Designing an antibody against a PadR family regulator

How can an antibody grip a surface where opposite charges sit side by side? This site on a PadR family transcriptional regulator from the Terrabacteria group mixes acidic residues, arginines and nonpolar patches, so a side chain that attracts one neighbor may repel the next. The structures here are models, and every effect on binding is computed rather than measured.

Target sequence: MPLPPSSAMTELRRGVVEYCVLALLEVEDRYGFDLVRTMSAMGGLVTSQGTVYPLLNRLKESRLVSTSWRPGTGDRARKYYQLTAEGSLALARFRSEWRTFREMVELVLFPAGELR

Starting antibody Fv: VH: QVQLQQSDAELVKPGASVKISCKASGYDFDTGRLHWVKQKPEQGLEWIGYIKPYDGYTKYNEKFKGKATLTADKSSSTAYMQLNSLTSEDSAVYFCKMGADDYWGQGTTLTVSS VL: DIVMTQSQKFMSTSLGNRVSVTCKASQNIALLVAWFQQKPGQSPKTLIYSSDERESGVPDRFTGSGSGTDFTLTINNVQSEDLAEYFCQQYFRRPRTFGGGTKLEIK

Backbone model:
Amino acid sequence: MPLPPSSAMTELRRGVVEYCVLALLEVEDRYGFDLVRTMSAMGGLVTSQGTVYPLLNRLKESRLVSTSWRPGTGDRARKYYQLTAEGSLALARFRSEWRTFREMVELVLFPAGELR
Amino acid sequence: QVQLQQSDAELVKPGASVKISCKASGYDFDTGRLHWVKQKPEQGLEWIGYIKPYDGYTKYNEKFKGKATLTADKSSSTAYMQLNSLTSEDSAVYFCKMGADDYWGQGTTLTVSS
Amino acid sequence: DIVMTQSQKFMSTSLGNRVSVTCKASQNIALLVAWFQQKPGQSPKTLIYSSDERESGVPDRFTGSGSGTDFTLTINNVQSEDLAEYFCQQYFRRPRTFGGGTKLEIK
């Protein structure tokens, strides 16, 4: 029987998802709508589609991402997000810290022989 | 109208270096990313890396580190890819491409022959 | 590296028919697949991104579908100008990788 999501897991997910967004933006600049769809399609990372735009605004306010408009268009305007230099550094730091954190958590949570 | 115009085909000897250019027009060169892609006959497409012209930031496919160097000149709206220590395995068509939009250069054919 | 596999290297069909080109990723890539069309002697052209989003100017007879590891490009009402090679590409993780391509012939 599945348990309801805990507040601890909700907080952990919120803190990690921002860096998942930065990792996706390291691969390519992305339109906001497409980013929302992508995050929603990655099961277990977001609890609702409505949380993605506030997350993007936080990243922009923190200068970890920037926005720009599609060049040369006369009849459409789409805002896409880019990873900034600060965002790249934050992502690199998070990758290192996450690896250490994950390894230690797994050592504590799982008895010897249950890790795979 | 957005256009990516690449430099002409090159015929070079093994061991040499070549610099392929990609001149952008019709959009703000400082936005987005410019990708480079290698296509060998019958072997498909390989991503080489990208450059952000705004600040010169690059990321490379590890396979091409040391082989390719990406640069950009904002004043001329031109991106460059230098390929070093050429061998016959480097013979291919090379494309530049805007990352967020469907604009590809026309391709530059490189032939490395002794 | 994420391997993108297009198991059909060649496909043949008739005008007006429906054809499906498949692509399988070696791991879950959510929706982060693009489809390209390349006609002989030309640069690739993006048809589909984010699995099912048509690029501007692409006819509605091109549709994309799939999520996770299995992706499909479907061409309805095939036209003579659809003679081309079709590639999938993942852009979930560096390095971005392409499928081996599927050449479509029209009889």
């Amino acid at each position: 029987m599945p348990l309801p999501p805990s507040s601890a897991m909700t907080e952990l997910r919120r803190g990690v998802v921002e860096y998942c967004v930065l990792a996706l933006l390291e691969v390519e600049d992305r339109y906001g709508f497409d980013l929302v769809r992508t995050m929603s399609a990655m099961g277990g990372l977001v609890t609702s589609q409505g949380t993605v735009y506030p997350l993007l605004n936080r990243l922009k306010e923190s200068r970890l991402v920037s926005t720009s408009w599609r060049p040369g268009t006369g009849d459409r305007a789409r805002k896409y997000y880019q990873l900034t230099a600060e965002g790249s550094l934050a992502l690199a730091r998070f990758r290192s810290e996450w690896r250490t954190f994950r390894e230690m958590v797994e050592l504590v949570l799982f008895p010897a022989g249950e890790l795979r | 109208q957005v256009q990516l115009q690449q430099s002409d085909a090159e015929l070079v000897k093994p061991g040499a270096s070549v610099k392929i250019s990609c001149k952008a027009s019709g959009y703000d060169f400082d936005t987005g990313r410019l990708h480079w892609v290698k296509q060998k006959p019958e072997q498909g497409l390989e991503w080489i890396g990208y450059i952000k012209p705004y600040d010169g930031y690059t990321k490379y496919n590890e396979k091409f580190k040391g082989k390719a160097t990406l640069t950009a000149d904002k004043s001329s709206s031109t991106a460059y890819m230098q390929l070093n220590s050429l061998t016959s395995e480097d013979s291919a068509v090379y494309f530049c491409k805007m990352g967020a939009d469907d604009y590809w250069g026309q391709g530059t054919t490189l032939t490395v022959s002794s | 590296d994420i391997v993108m596999t297009q198991s059909q290297k060649f496909m043949s069909t008739s005008l007006g028919n429906r054809v499906s080109v498949t692509c399988k990723a070696s791991q879950n890539i959510a929706l982060l697949v693009a489809w390209f069309q390349q006609k002989p002697g030309q640069s690739p052209k993006t048809l589909i991104y984010s699995s099912d989003e048509r690029e501007s100017g692409v006819p509605d007879r091109f549709t994309g579908s799939g999520s996770g590891t299995d992706f499909t490009l479907t061409i309805n009402n095939v036209q003579s100008e659809d003679l081309a090679e079709y590639f999938c590409q993942q852009y979930f993780r560096r390095p971005r990788t392409f499928g081996g391509g599927t050449k479509l012939e029209i009889k």

Numbering runs sequentially along each chain. Antibody residues are marked heavy-chain or light-chain; all others belong to the target. Each variant is built on, and compared with, the current lead, initially the starting antibody.

1. Q: What do heavy-chain R to A at position 33 and K to R at position 52 do? A: The pair is predicted to boost binding and becomes the current lead. In CDR-H1, alanine gives up arginine's salt bridges to target E28 and D29 and its hydrogen bonds to the L25–V27 backbone. In CDR-H2, the new arginine keeps lysine's hydrogen bond to the L83 backbone. Heavy-chain T31 gains a backbone hydrogen bond to R70, so the loops may settle better, though neither mutation can be credited alone.

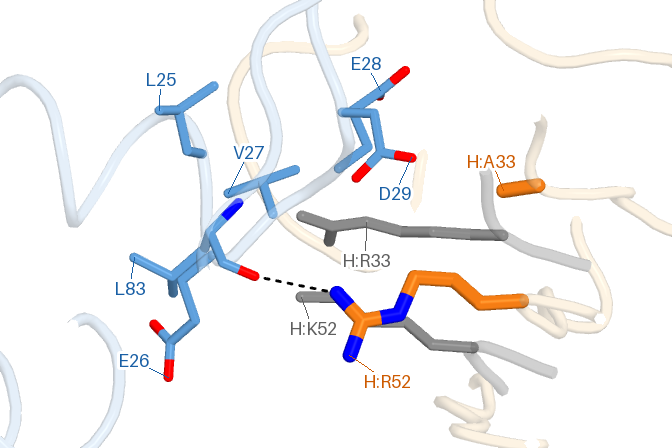
Heavy-chain R33A and K52R near target L25–D29 and L83, with old side chains gray, new ones orange and target residues blue. Dashes in these pictures mark polar contacts in a single prediction; the text counts only contacts that most of the models share.

2. Q: What about heavy-chain T to D at position 31 with light-chain L to S at position 32? A: This variant is predicted to bind more tightly, and both mutations carry forward. The aspartate stays against target S68 but loses the R70 bond. In CDR-L1, serine trades leucine's contacts with D34 and T38 for a hydrogen bond to R30. A small polar group may suit these charged surroundings, although the mutations are not tested separately.

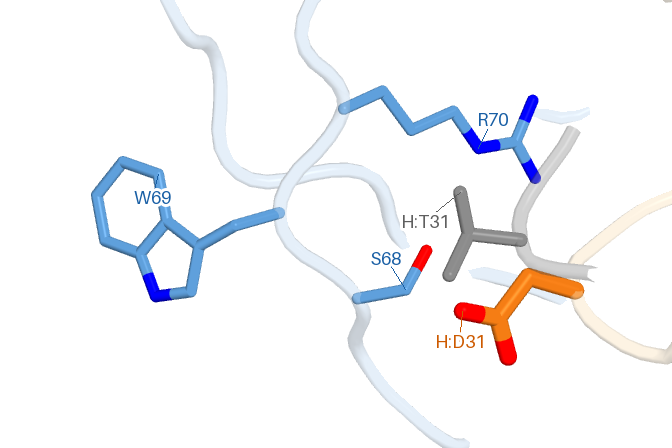
Heavy-chain T31D beside target S68, W69 and R70.

3. Q: How do light-chain A to F at position 30 and S to K at position 50 fare? A: They are predicted to diminish binding sharply and are dropped. Phenylalanine rests against target M42, which alanine only grazes. In CDR-L2, lysine loses serine's hydrogen bonds to D34 and R37 and brings positive charge close to R37. Repulsion is a plausible cause, but the bulky ring could also contribute.

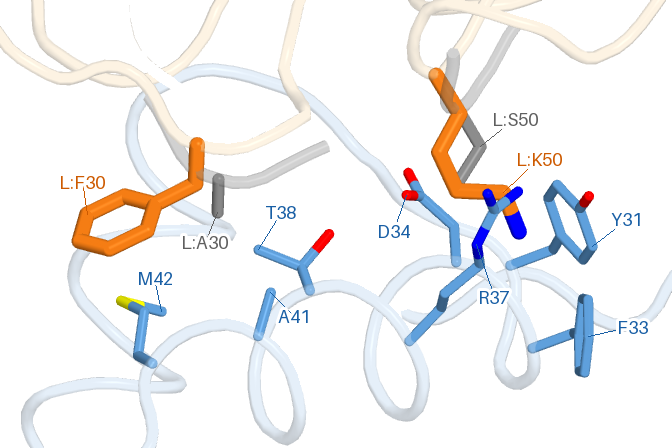
Light-chain A30F and S50K near target D34, R37 and M42.

4. Q: Does light-chain R to K at position 96 matter? A: Yes, it is predicted to boost binding, giving a new lead. Both CDR-L3 side chains touch target V27 and form a salt bridge with E28, so their own contacts do not explain the gain. The slimmer lysine may let other residues adjust: heavy-chain D31 gains a backbone hydrogen bond to R70, and light-chain S50 adds a bond to R37.

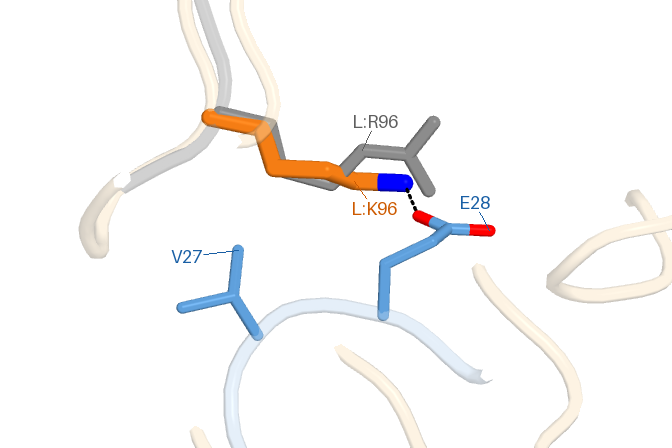
Light-chain R96K beside target V27 and E28.

5. Q: What follows from heavy-chain A to L at position 100 plus light-chain R to L at position 94? A: Predicted binding is about the same, so the lead stays. The CDR-H3 leucine exchanges contacts with target D29 and Y80 for E28 and R30. The CDR-L3 leucine lies against E26 and V27, giving up a salt bridge to E26 but removing a positive charge near R95.

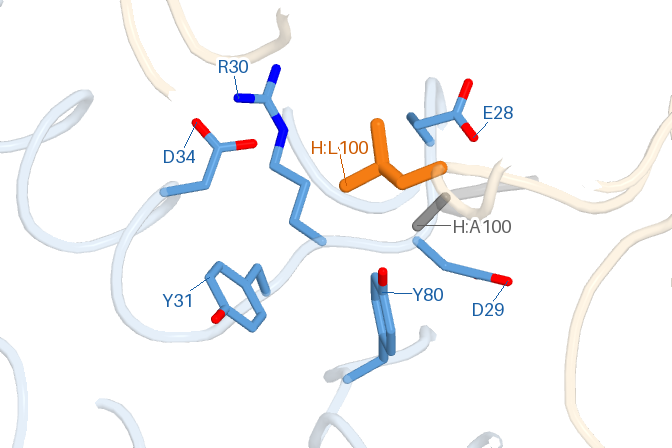
Heavy-chain A100L near target E28, D29, R30 and Y80.

6. Q: What if heavy-chain A to L at position 100 comes with heavy-chain D to N at position 55? A: Again, no real change is predicted, and neither is kept. Position 55 only skims target A85 with either side chain, so its charge probably matters little. The leucine again meets E28, with a hydrogen bond from its backbone.

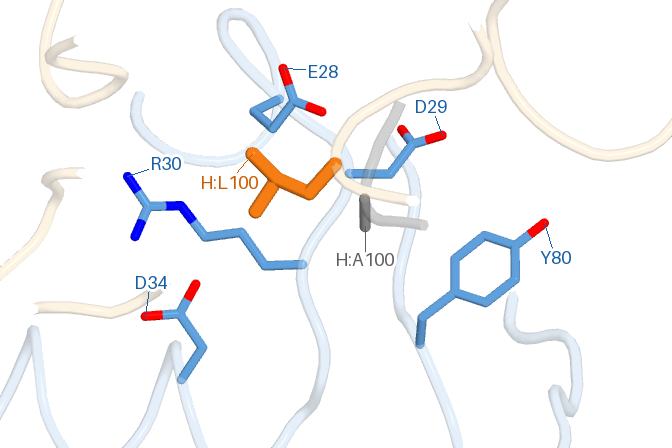
Heavy-chain A100L beside target E28, D29 and Y80.

7. Q: How about light-chain L to I at position 31 and R to L at position 94? A: The lead holds, with similar predicted binding. Isoleucine keeps touching target R37 but shifts from A41 to T38 along the same helix. Position 94 again exchanges its salt bridge for contact with E26 and V27.

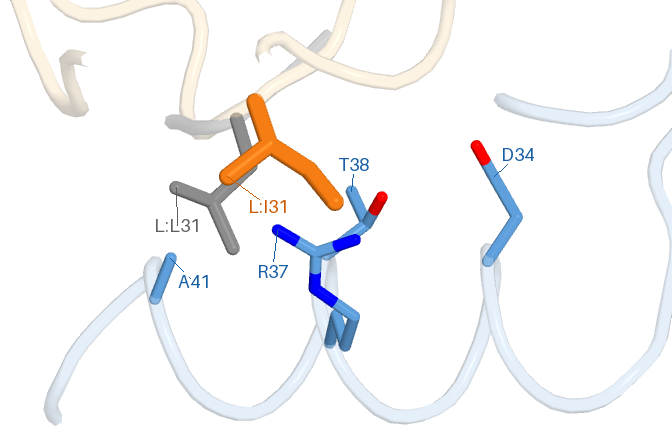
Light-chain L31I near target R37, T38 and A41.

8. Q: And heavy-chain Y to S at position 57 with light-chain L to I at position 31? A: Predicted binding holds level, and the pair is set aside. Serine loses tyrosine's hydrogen bond to target E26 and its contact with S88, while isoleucine repeats its shift. Heavy-chain R52 swaps its S88 bond for links to D29 and the L25 backbone, which may compensate.

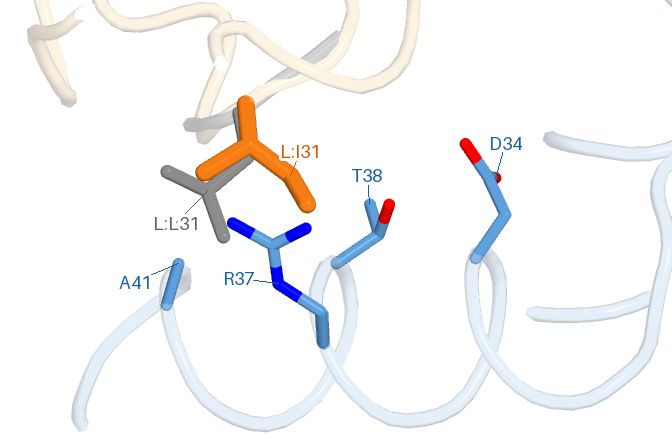
Light-chain L31I among target D34, R37, T38 and A41.

9. Q: What happens with heavy-chain A to P at position 33 and light-chain R to K at position 93? A: The predicted effect is neutral, leaving the lead in place. Proline, which has no backbone NH, replaces alanine's backbone hydrogen bond to target D29 with simple contact. Position 93 remains at the fringe, near V27.

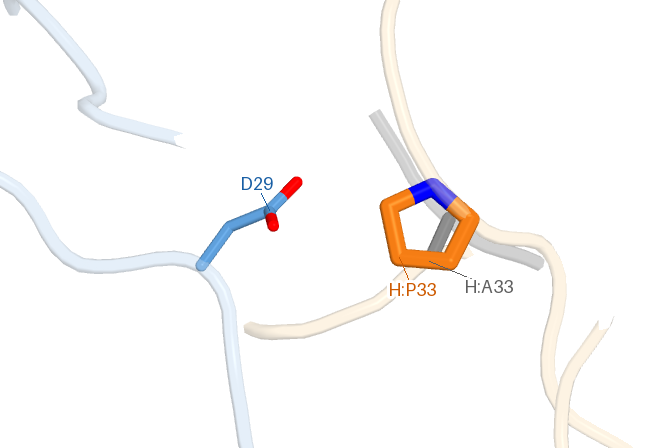
Heavy-chain A33P beside target D29.

10. Q: What does light-chain R to S at position 93 do? A: It leaves predicted binding essentially unchanged and is not adopted. Neither side chain does more than brush target V27, so size and charge seem unimportant here.

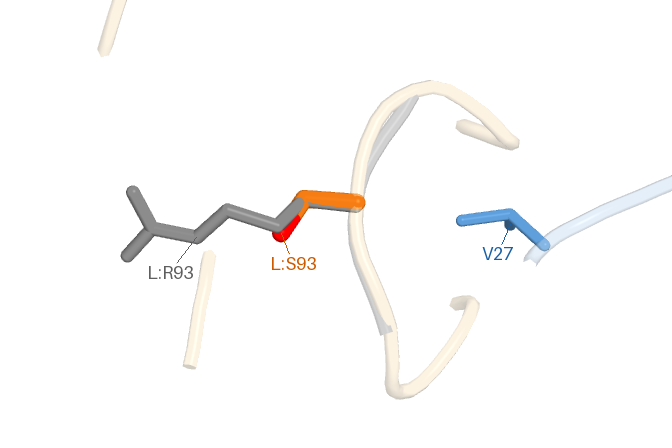
Light-chain R93S near target V27.

11. Q: How does light-chain R to L at position 94 behave alone? A: It is predicted to bind about as well as the lead, which stays. Losing the salt bridge to target E26 may be offset by new contact with V27 and relief from repulsion by R95.

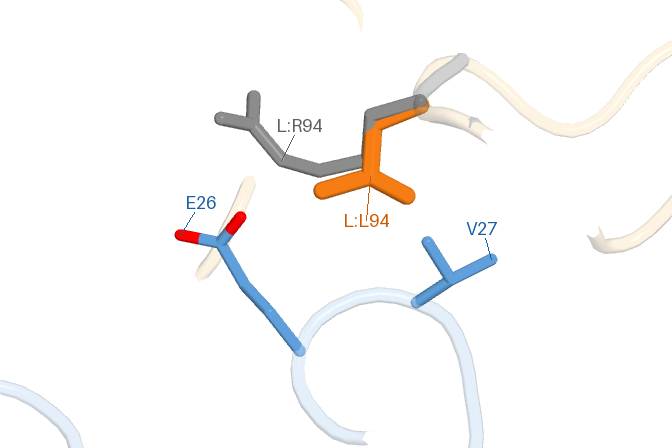
Light-chain R94L beside target E26 and V27.

12. Q: And heavy-chain A to L at position 100 alone? A: Predicted binding hardly moves, so alanine remains. Leucine gains contact and a backbone hydrogen bond with target E28 but leaves D29 and Y80, apparently an even trade.

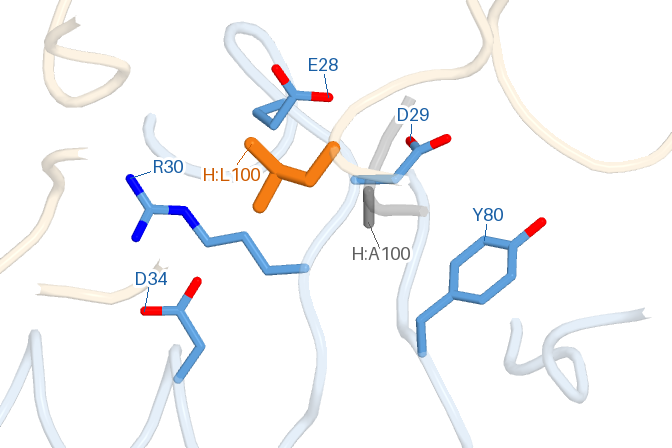
Heavy-chain A100L among target E28, D29, R30 and Y80.

13. Q: What comes of light-chain Y to E at position 91? A: The variant is predicted to bind more weakly and is discarded. The CDR-L3 tyrosine nestles against target E28, R30 and D34 and hydrogen-bonds to D34. Glutamate keeps only the backbone bond to R30 and puts negative charge near E28. Lost ring contacts and repulsion probably both hurt.

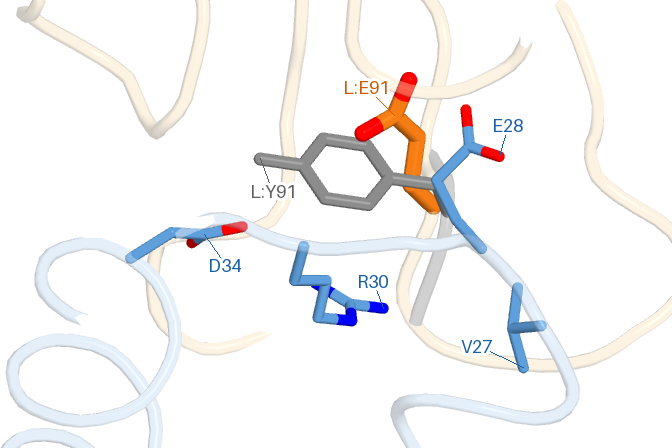
Light-chain Y91E near target E28, R30 and D34.

14. Q: What about heavy-chain G to L at position 99 with light-chain L to Y at position 31? A: Neither gain nor loss is predicted, and the lead stands. The CDR-H3 leucine reaches target Y80, while tyrosine preserves the contacts with R37 and A41. Heavy-chain D31 and A33 lose backbone bonds to R70 and D29, perhaps canceling any benefit.

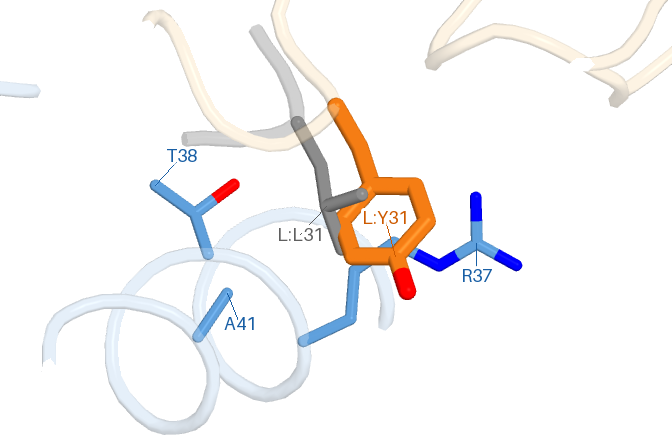
Light-chain L31Y beside target R37, T38 and A41.

15. Q: How do heavy-chain R to K at position 52 and D to Q at position 101 compare? A: They roughly match the lead in predicted binding and are not kept. Lysine holds the target L83 backbone but loses the bond to S88. In CDR-H3, glutamine leans on R70 and Y80, where aspartate makes little contact. These changes may balance.

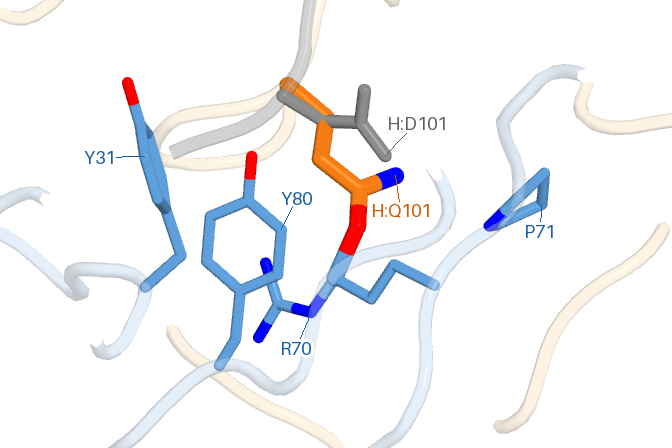
Heavy-chain D101Q near target Y31, R70, P71 and Y80.

16. Q: What does light-chain L to I at position 31 do by itself? A: Predicted binding is comparable, so leucine stays. Contact again moves from target A41 to T38, and light-chain S50 loses its hydrogen bonds to R37 without an evident net cost.

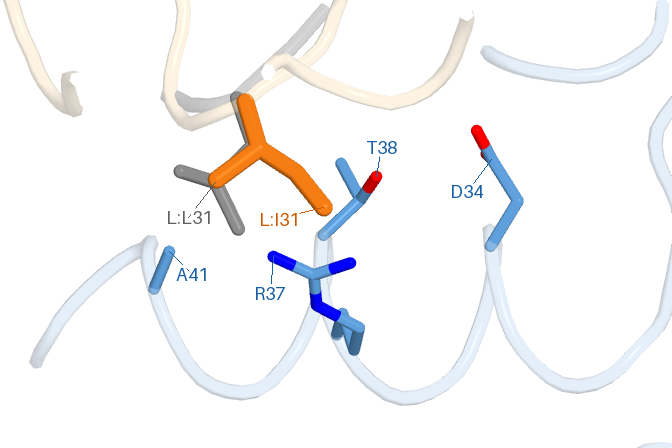
Light-chain L31I beside target R37, T38 and A41.

17. Q: What results from heavy-chain G to S at position 99 and D to H at position 101? A: Little change is predicted, and the lead is retained. Serine, unlike glycine, hydrogen-bonds to target D29 and R70, and histidine touches R70 and Y80. Contacts with Y31 and T73 disappear elsewhere, possibly offsetting those additions.

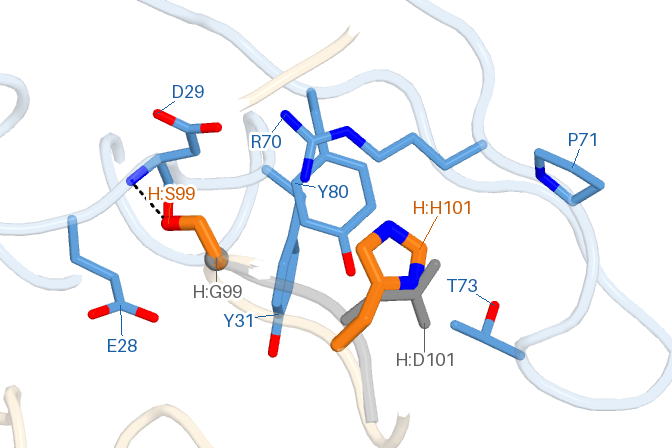
Heavy-chain G99S and D101H near target D29, R70 and Y80.

The best design overall is variant 4, carrying heavy-chain T31D, R33A and K52R and light-chain L32S and R96K. It is predicted to bind far more tightly than the starting antibody, with a confidently modeled interface.

Final sequence: VH: QVQLQQSDAELVKPGASVKISCKASGYDFDDGALHWVKQKPEQGLEWIGYIRPYDGYTKYNEKFKGKATLTADKSSSTAYMQLNSLTSEDSAVYFCKMGADDYWGQGTTLTVSS VL: DIVMTQSQKFMSTSLGNRVSVTCKASQNIALSVAWFQQKPGQSPKTLIYSSDERESGVPDRFTGSGSGTDFTLTINNVQSEDLAEYFCQQYFRRPKTFGGGTKLEIK

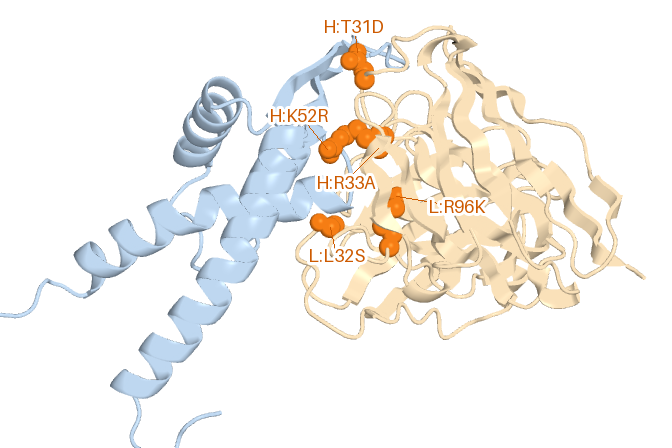
The final complex, with the target pale blue, the antibody pale orange and side chains that differ from the start as orange spheres.

What does this target want? The predictions favor an interface centered on target E26–R30 and the helix bearing D34 and R37. Light-chain position 91 does better with tyrosine than glutamate, and position 96 with lysine than arginine, facing E28. Small polar serines at light-chain 32 and 50 supply hydrogen bonds, while light-chain D52 and E53 pair with R37, and light-chain F92 covers nonpolar L24 and M42. The favored heavy-chain combination has aspartate at 31, a compact residue at 33 and a basic one at 52, reaching the L83 backbone.

Light-chain positions 31, 93 and 94 and heavy-chain position 100 tolerate the substitutions tried, and extra CDR-H3 contacts bring no predicted gain. The predictions argue against putting negative charge beside target E28 at light-chain 91, and against combining a bulky ring at light-chain 30 with a positive charge at light-chain 50, next to target R37.